The surface that this nanobody covers on its target, a SmpA/OmlA domain-containing lipoprotein from Pseudomonas, is made of several β-strands and the loops beside them. It mixes hydrophobic side chains with charged groups and exposed backbone.

Target sequence: MKRLSLVLMLAVLSGCSSTPPSPPADPSQFGGRTQEQLRQSFGTPQHVSQLDSLVVYEYRNLRAPGSPSNVYSFLLENERVIESTPGTLQLYREDGITKVKAERL

Starting nanobody sequence: EVQLVESGGGLVQPGGSLRLSCAASGFDLFIYSMHWVRQAPGKGLEWIGRISTAGIKEYAPSLKSLVTISRDNSKNTLYLQMNSLRAEDTATYYCVRADSFFEIDEDDHWGQGTTVTVSS

A model of the two together, with the target as the first chain:
Amino acid sequence: MKRLSLVLMLAVLSGCSSTPPSPPADPSQFGGRTQEQLRQSFGTPQHVSQLDSLVVYEYRNLRAPGSPSNVYSFLLENERVIESTPGTLQLYREDGITKVKAERL
Amino acid sequence: EVQLVESGGGLVQPGGSLRLSCAASGFDLFIYSMHWVRQAPGKGLEWIGRISTAGIKEYAPSLKSLVTISRDNSKNTLYLQMNSLRAEDTATYYCVRADSFFEIDEDDHWGQGTTVTVSS
């Protein structure tokens, strides 16, 4: 099958690879970003949880540079990222106070 | 083994600037809340600031205009930029890896410290 990909400019290659991919965005640098900015950069999260004013966006297909995990989670407050971690974040109450626990990978 | 090694301290004149480094090994810096703390001779510990796991920076109100915390994940190194240095900034400066998101205590991982002396 001989297919000329227009995306493979000057190299004139078939439809395997196109232009070199941009480096993936580093999810650890998203502090202060909004829920919409996360969705623009990483798509729809695979899991969302909420407790009181805190929201967790969990991505199960997102790998931070150098991380062995393909799971990455964001903690949001007031619609903006305040913390993030490879792995998962669990929201829970203890003694009437909302808390967050990281399962870092 | 987890290690934090501060460097860049020394003698500096009032009004000068200095950048401290904290080289981390045994863990990836970006997955922990990282803090700078200092201790002036004969005084207690003073919190300077932190960078959160998501890169949010917080500073002690009295130092906010004088310091900047940054990290370089590719070098696994935390930095403290200090400007307009004064004699009261003379201290040993420590970097601290916090296990919790928001707090540090004496049982967290602390570096050995680097000493800054601001003097004529």

Residues are numbered sequentially along each chain, not by an antibody scheme. All structures and binding effects described here come from computation rather than experiment. Each candidate is compared with the baseline, the best design up to that point.

## Positions 30 and 52

Tyrosine in place of Phe30, with aspartate in place of Ser52, is predicted to be strongly deleterious. In the starting binder, Phe30 of CDR1 rests against target Ser28, Ala64 and Pro86, while Ser52 of CDR2 hydrogen-bonds to the backbone of target Ile82. Aspartate may be a poor replacement for that hydroxyl, but the candidate yields no reliable complex, and the two effects cannot be separated.

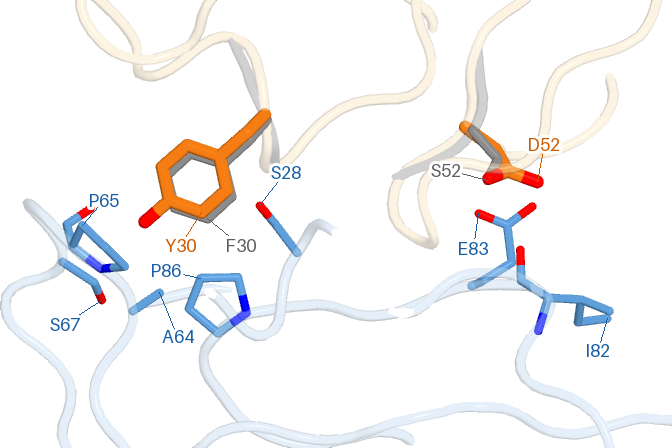
Tyr30 and Asp52 laid onto the baseline pose near target Ser28, Ile82 and Pro86, with old side chains gray, new ones orange and target residues blue. In every panel, a dashed line is a polar contact in that particular model; only those that persist from model to model count as bonds in the text.

## Positions 50, 54 and 101

Threonine in place of Arg50, proline in place of Ala54 and leucine in place of Phe101 are together predicted to be deleterious. Binder Arg50 forms a salt bridge with target Glu83, Ala54 shares a backbone hydrogen bond with target Gly31, and Phe101 of CDR3 covers target Glu83, Leu89, Val100 and Ala102. Threonine removes the charge and proline a backbone donor, though without a dependable model the cause stays open.

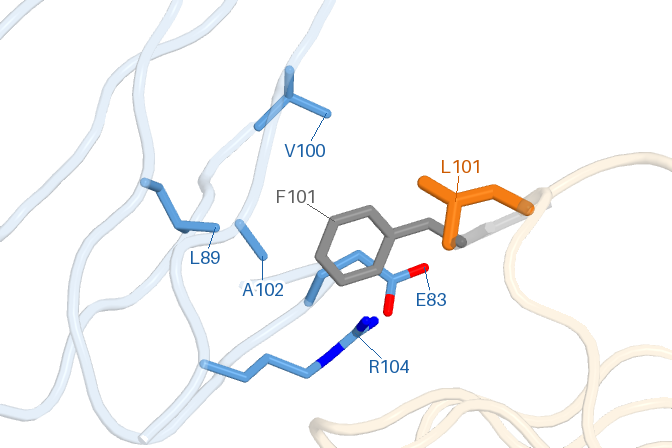
Leucine in place of Phe101, laid onto the baseline pose beside target Glu83, Leu89, Val100 and Ala102.

## Position 53

Leucine in place of Thr53 is predicted to be deleterious. This CDR2 threonine hydrogen-bonds to target Glu83 and Ser84 through both its backbone and its hydroxyl. The candidate cannot be placed with confidence, but a bulkier side chain with no hydroxyl plausibly fits this polar site badly.

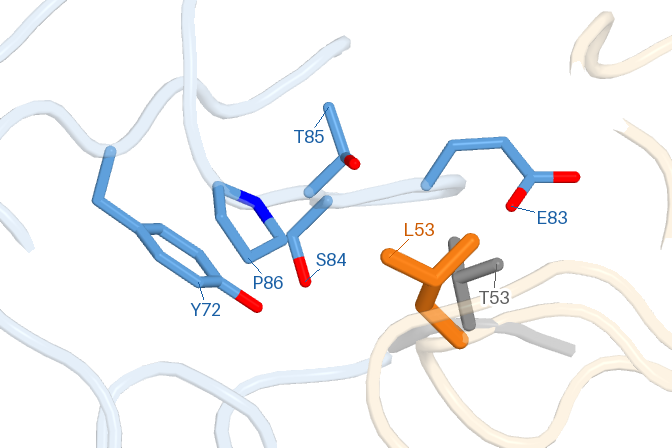
Leucine in place of Thr53, with target Glu83, Ser84 and Thr85.

## Positions 31 and 53

Tyrosine in place of Ile31, with serine in place of Thr53, is predicted to be beneficial. Binder Tyr31 keeps the isoleucine's contacts with target Pro86 and Arg104, and adds packing against Ala64, a hydrogen bond to the Pro65 backbone and a bond from its own backbone to Thr85. Binder Ser53 preserves the hydroxyl bonds to target Glu83 and Ser84.

The nanobody also shifts: its Phe102 meets target Leu75, its Phe30 withdraws from target Ser28 and Ala64, and its framework Arg71 releases Ser28. The tyrosine's reach is a plausible explanation, though not an isolated one. Both substitutions enter the baseline.

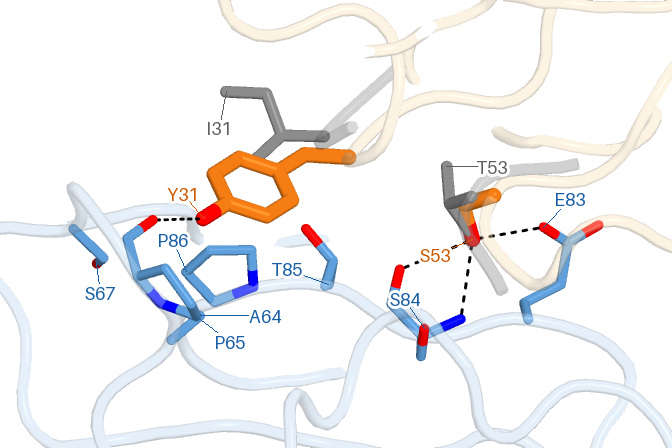
Tyrosine in place of Ile31 and serine in place of Thr53, with target Ala64, Pro65, Glu83 and Pro86.

## Positions 98 and 101

Aspartate in place of Ala98, with leucine in place of Phe101, is predicted to be strongly deleterious. Binder Ala98 has no persistent target contact, whereas Phe101 lies on the patch around target Leu89 and Val100. No trustworthy complex emerges. A new charge at the base of CDR3 might disturb the loop, but this pair alone cannot establish that.

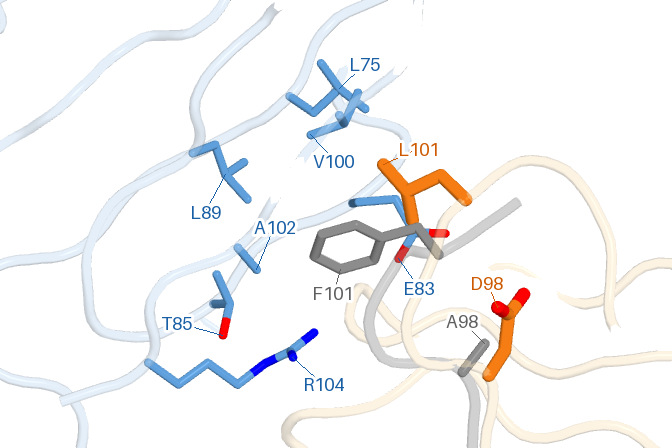
Leucine in place of Phe101 and aspartate in place of Ala98, with target Leu89, Val100 and Ala102.

## Position 30

Threonine in place of Phe30 is predicted to be beneficial, and is carried forward. In the shifted pose the phenyl ring only grazes target Ser28 and Gln29, and threonine just brushes Ser28. Neighbouring binder Tyr31 gains packing against target Tyr72 and Thr85, which suggests that shedding an underused ring lets CDR1 settle more closely.

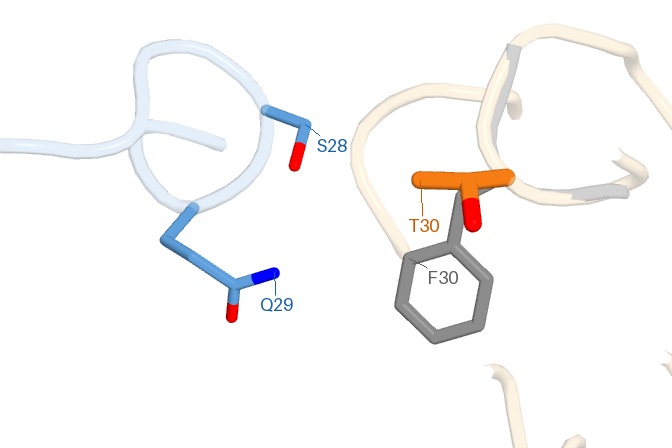
Threonine in place of Phe30, beside target Ser28 and Gln29.

## Position 101

Valine in place of Phe101 is predicted to be strongly deleterious. Valine still touches target Glu83 and Val100 but loses Leu89 and Ala102. Gains elsewhere, including a salt bridge from binder Glu103 to target Lys99, do not compensate. A short side chain that branches next to the backbone probably cannot span this patch.

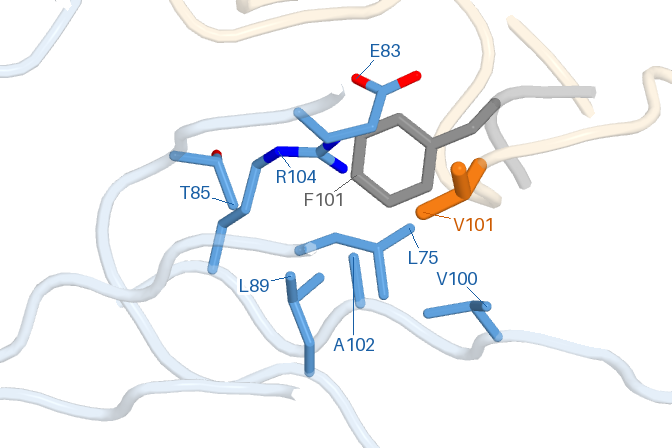
Valine in place of Phe101, with target Glu83, Leu89, Val100 and Ala102.

## Position 102

Methionine in place of Phe102 is predicted to be neutral. The binder's ring lies against target Leu75, Ile82 and Glu83, while methionine only skims the last two. The contacts do not explain why this loss is tolerated. The baseline keeps phenylalanine.

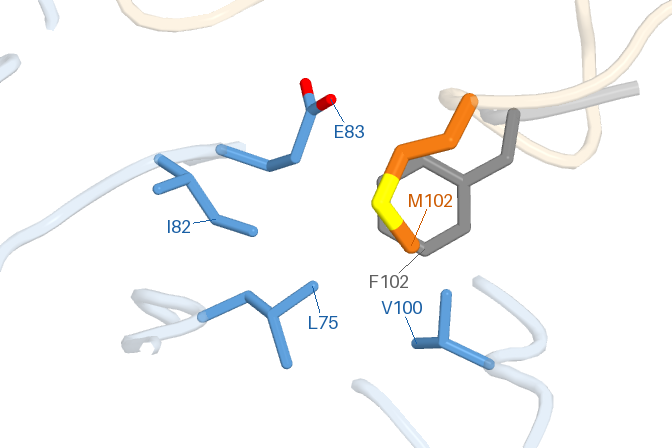
Methionine in place of Phe102, with target Leu75, Ile82 and Glu83.

## Positions 101, 104 and 105

A candidate with leucine in place of Phe101, valine in place of Ile104 and serine in place of Asp105 is predicted to be beneficial. Binder Leu101 gives up target Ala102 but holds Glu83, Val100 and Leu89, the last of which valine missed. Binder positions 104 and 105 make no lasting target contact before or after.

In CDR1, Tyr31 gains a hydrogen bond to target Asp26 and packing against Pro65 while losing its bond to Arg104, and binder Tyr32 meets target Pro86. No single substitution can be credited, and all three join the baseline.

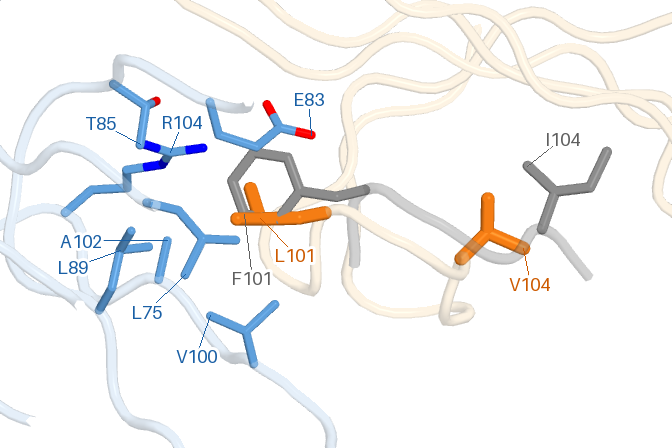
Leucine in place of Phe101 and valine in place of Ile104, with target Glu83, Leu89 and Val100.

## Positions 30, 100 and 102

Serine in place of Thr30, valine in place of Ser100 and leucine in place of Phe102 are jointly predicted to be strongly deleterious. Binder Ser30 loses a light touch on target Ser28, and the new valine remains marginal to the interface. Binder Leu102 keeps target Leu75 and Val100 but loses Ile82, while binder Tyr31 trades its bond to target Asp26 for backbone hydrogen bonds. The penalty may be spread over several sites.

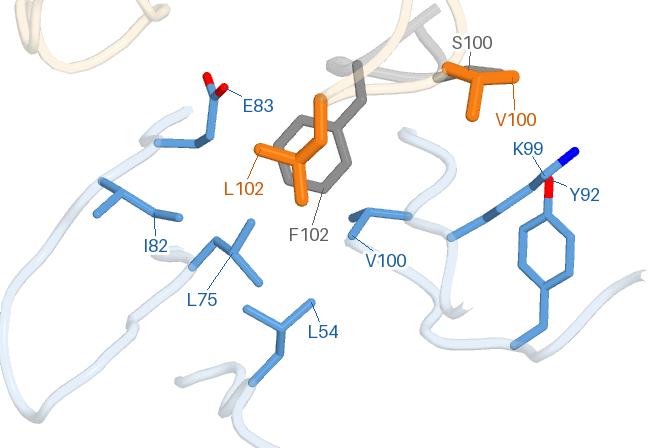
Leucine in place of Phe102 and valine in place of Ser100, with target Leu75, Ile82, Tyr92 and Lys99.

## Position 101 revisited

Phenylalanine in place of Leu101 is predicted to be neutral, so leucine stays. The ring regains target Ala102, while binder Tyr31 exchanges its bond to target Asp26 for bonds to Pro65 and Arg104. Since the two residues serve about equally here, the earlier gain probably owes something to binder Val104 or Ser105, and the earlier losses involving Leu101 probably reflect the accompanying substitutions.

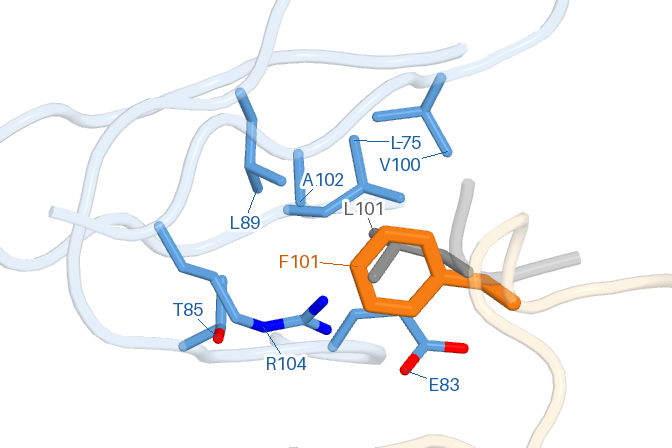
Phenylalanine in place of Leu101, with target Glu83, Leu89, Val100 and Ala102.

## Position 58

Tyrosine in place of Glu58 is predicted to be beneficial and becomes part of the baseline. This CDR2 glutamate has no stable target contact, and tyrosine only brushes target Ile82. The effect may be largely indirect, since binder Ala54 gains packing against target Glu83, and binder Phe102 against target Leu54 and Glu83. Removing a negative charge from the loop that faces Glu83 could also help.

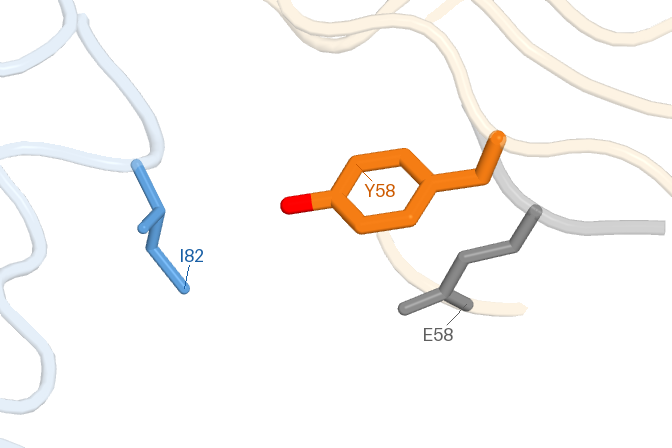
Tyrosine in place of Glu58, beside target Ile82.

## Positions 28 and 31

Valine in place of Asp28, with phenylalanine in place of Tyr31, is predicted to be deleterious. Binder position 28 is peripheral with either residue. Lacking the hydroxyl, binder Phe31 loses the hydrogen bond to target Asp26, and its ring leaves Ser28, Pro65 and Tyr72 for Gly66 and Ser67. The hydroxyl may help to orient the ring, although the valine could share responsibility.

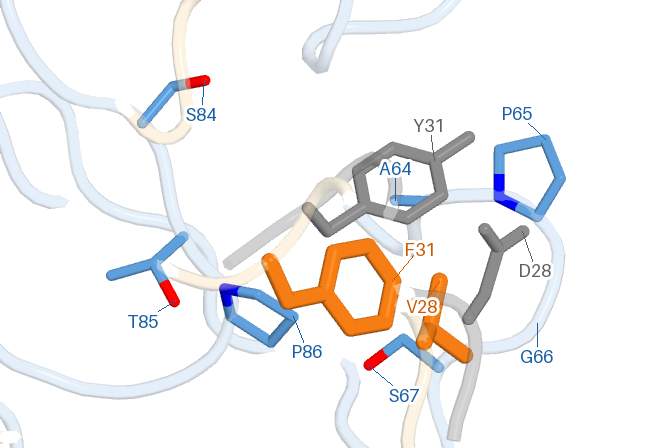
Phenylalanine in place of Tyr31 and valine in place of Asp28, with target Ala64, Pro65, Gly66 and Pro86.

## Positions 52 and 53

Alanine in place of Ser52, with glutamate in place of Ser53, is predicted to be strongly deleterious. The two binder hydroxyls tie CDR2 to the target strand from Ile82 to Ser84. Both are removed, and the new carboxylate would sit near that of target Glu83. Lost bonds and repulsion are likely causes, though no reliable structure is available to show them.

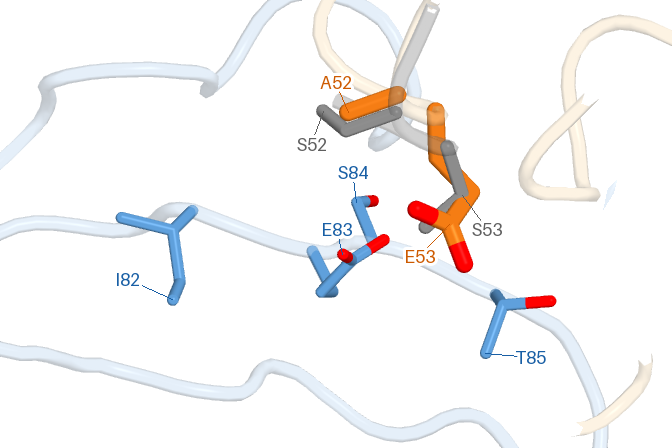
Alanine in place of Ser52 and glutamate in place of Ser53, laid onto the baseline pose by target Ile82, Glu83 and Ser84.

## Position 30 revisited

Leucine in place of Thr30 is predicted to be deleterious. Leucine makes fuller contact with target Ser28, but binder Tyr31 loses target Asp26 and Pro65, and binder Tyr32 loses target Pro86. As with phenylalanine, bulk here seems to come at the expense of the neighbouring residues.

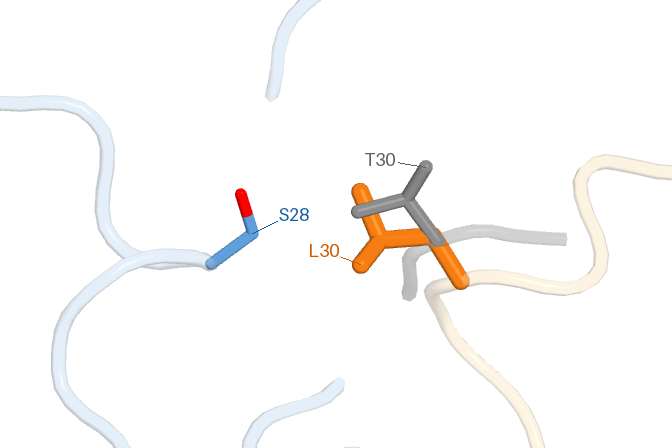
Leucine in place of Thr30, beside target Ser28.

## Positions 56, 57 and 106

The combination of valine in place of Ile56, threonine in place of Lys57 and aspartate in place of Glu106 is predicted to be strongly deleterious. Of these binder residues only Ile56 steadily touches the target, at Ile82, and valine loses that contact. Binder Ser52 and Ala54 also let go of Ile82. This suggests a general loosening of CDR2, to which any of the substitutions might contribute.

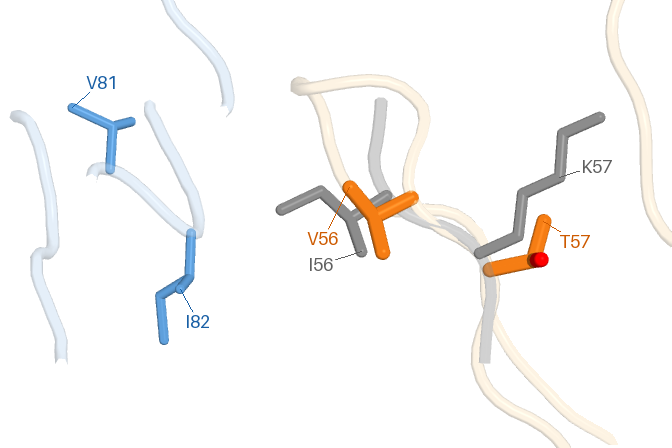
Valine in place of Ile56 and threonine in place of Lys57, with target Val81 and Ile82.

## Positions 99 and 102

Proline in place of Asp99, with leucine in place of Phe102, is predicted to be strongly deleterious. Binder Asp99 makes a backbone hydrogen bond with target Ala102 and a salt bridge with target Arg104, and proline has neither an amide hydrogen nor a charge. Leucine may also cover less than binder Phe102, which spans target Leu54, Leu75, Ile82, Glu83 and Val100. The candidate's placement is too uncertain to distinguish these explanations.

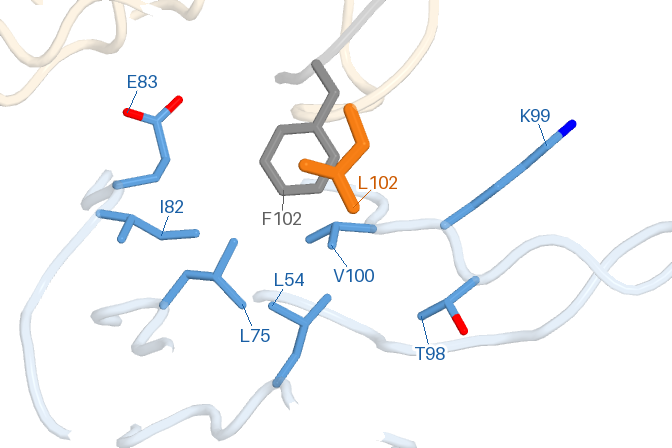
Leucine in place of Phe102, with target Leu54, Leu75, Ile82 and Val100.

## The preferred design and its interface

The best design overall is the baseline established with Tyr58, which is predicted to be far better than the start. It differs by Thr30, Tyr31, Ser53, Tyr58, Leu101, Val104 and Ser105, and its interface is modelled with confidence.

Final sequence: EVQLVESGGGLVQPGGSLRLSCAASGFDLTYYSMHWVRQAPGKGLEWIGRISSAGIKYYAPSLKSLVTISRDNSKNTLYLQMNSLRAEDTATYYCVRADSLFEVSEDDHWGQGTTVTVSS

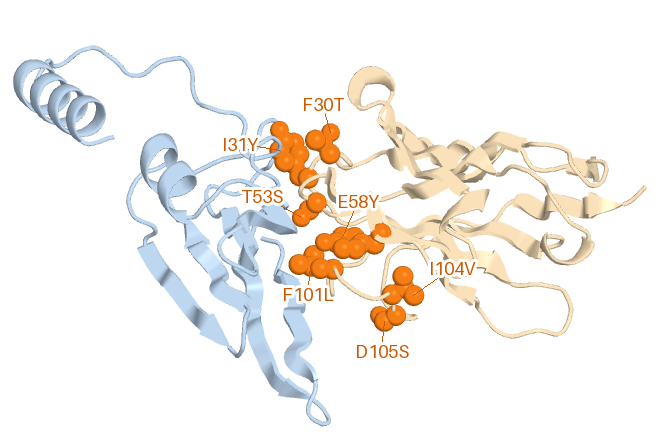
The whole final complex, with the target pale blue, the binder pale orange and side chains that differ from the start as orange spheres.

The predictions favor a binder that engages this target with all three loops. In CDR1 they favor tyrosine at 31, with its ring among target Ala64, Pro65, Tyr72 and Pro86 and its hydroxyl on Asp26, next to a compact threonine at 30. In CDR2 they favor small hydroxyl residues at 52 and 53 along the target strand, Arg50 opposite target Glu83, Ile56 against target Ile82, and tyrosine over glutamate at 58.

In CDR3, the favored arrangement has leucine or phenylalanine at 101 reaching target Leu89, and phenylalanine at 102, where methionine is tolerated. Binder Asp99 and Glu103 flank this hydrophobic pair and form salt bridges with target Arg104 and Lys99, respectively.

The predictions argue against bulky hydrophobic residues at binder position 30, leucine at 53 and valine at 101. Less certainly, because these appear only in combinations, they disfavor acidic residues at 52, 53 or 98, proline at 54 or 99, and leucine at 102.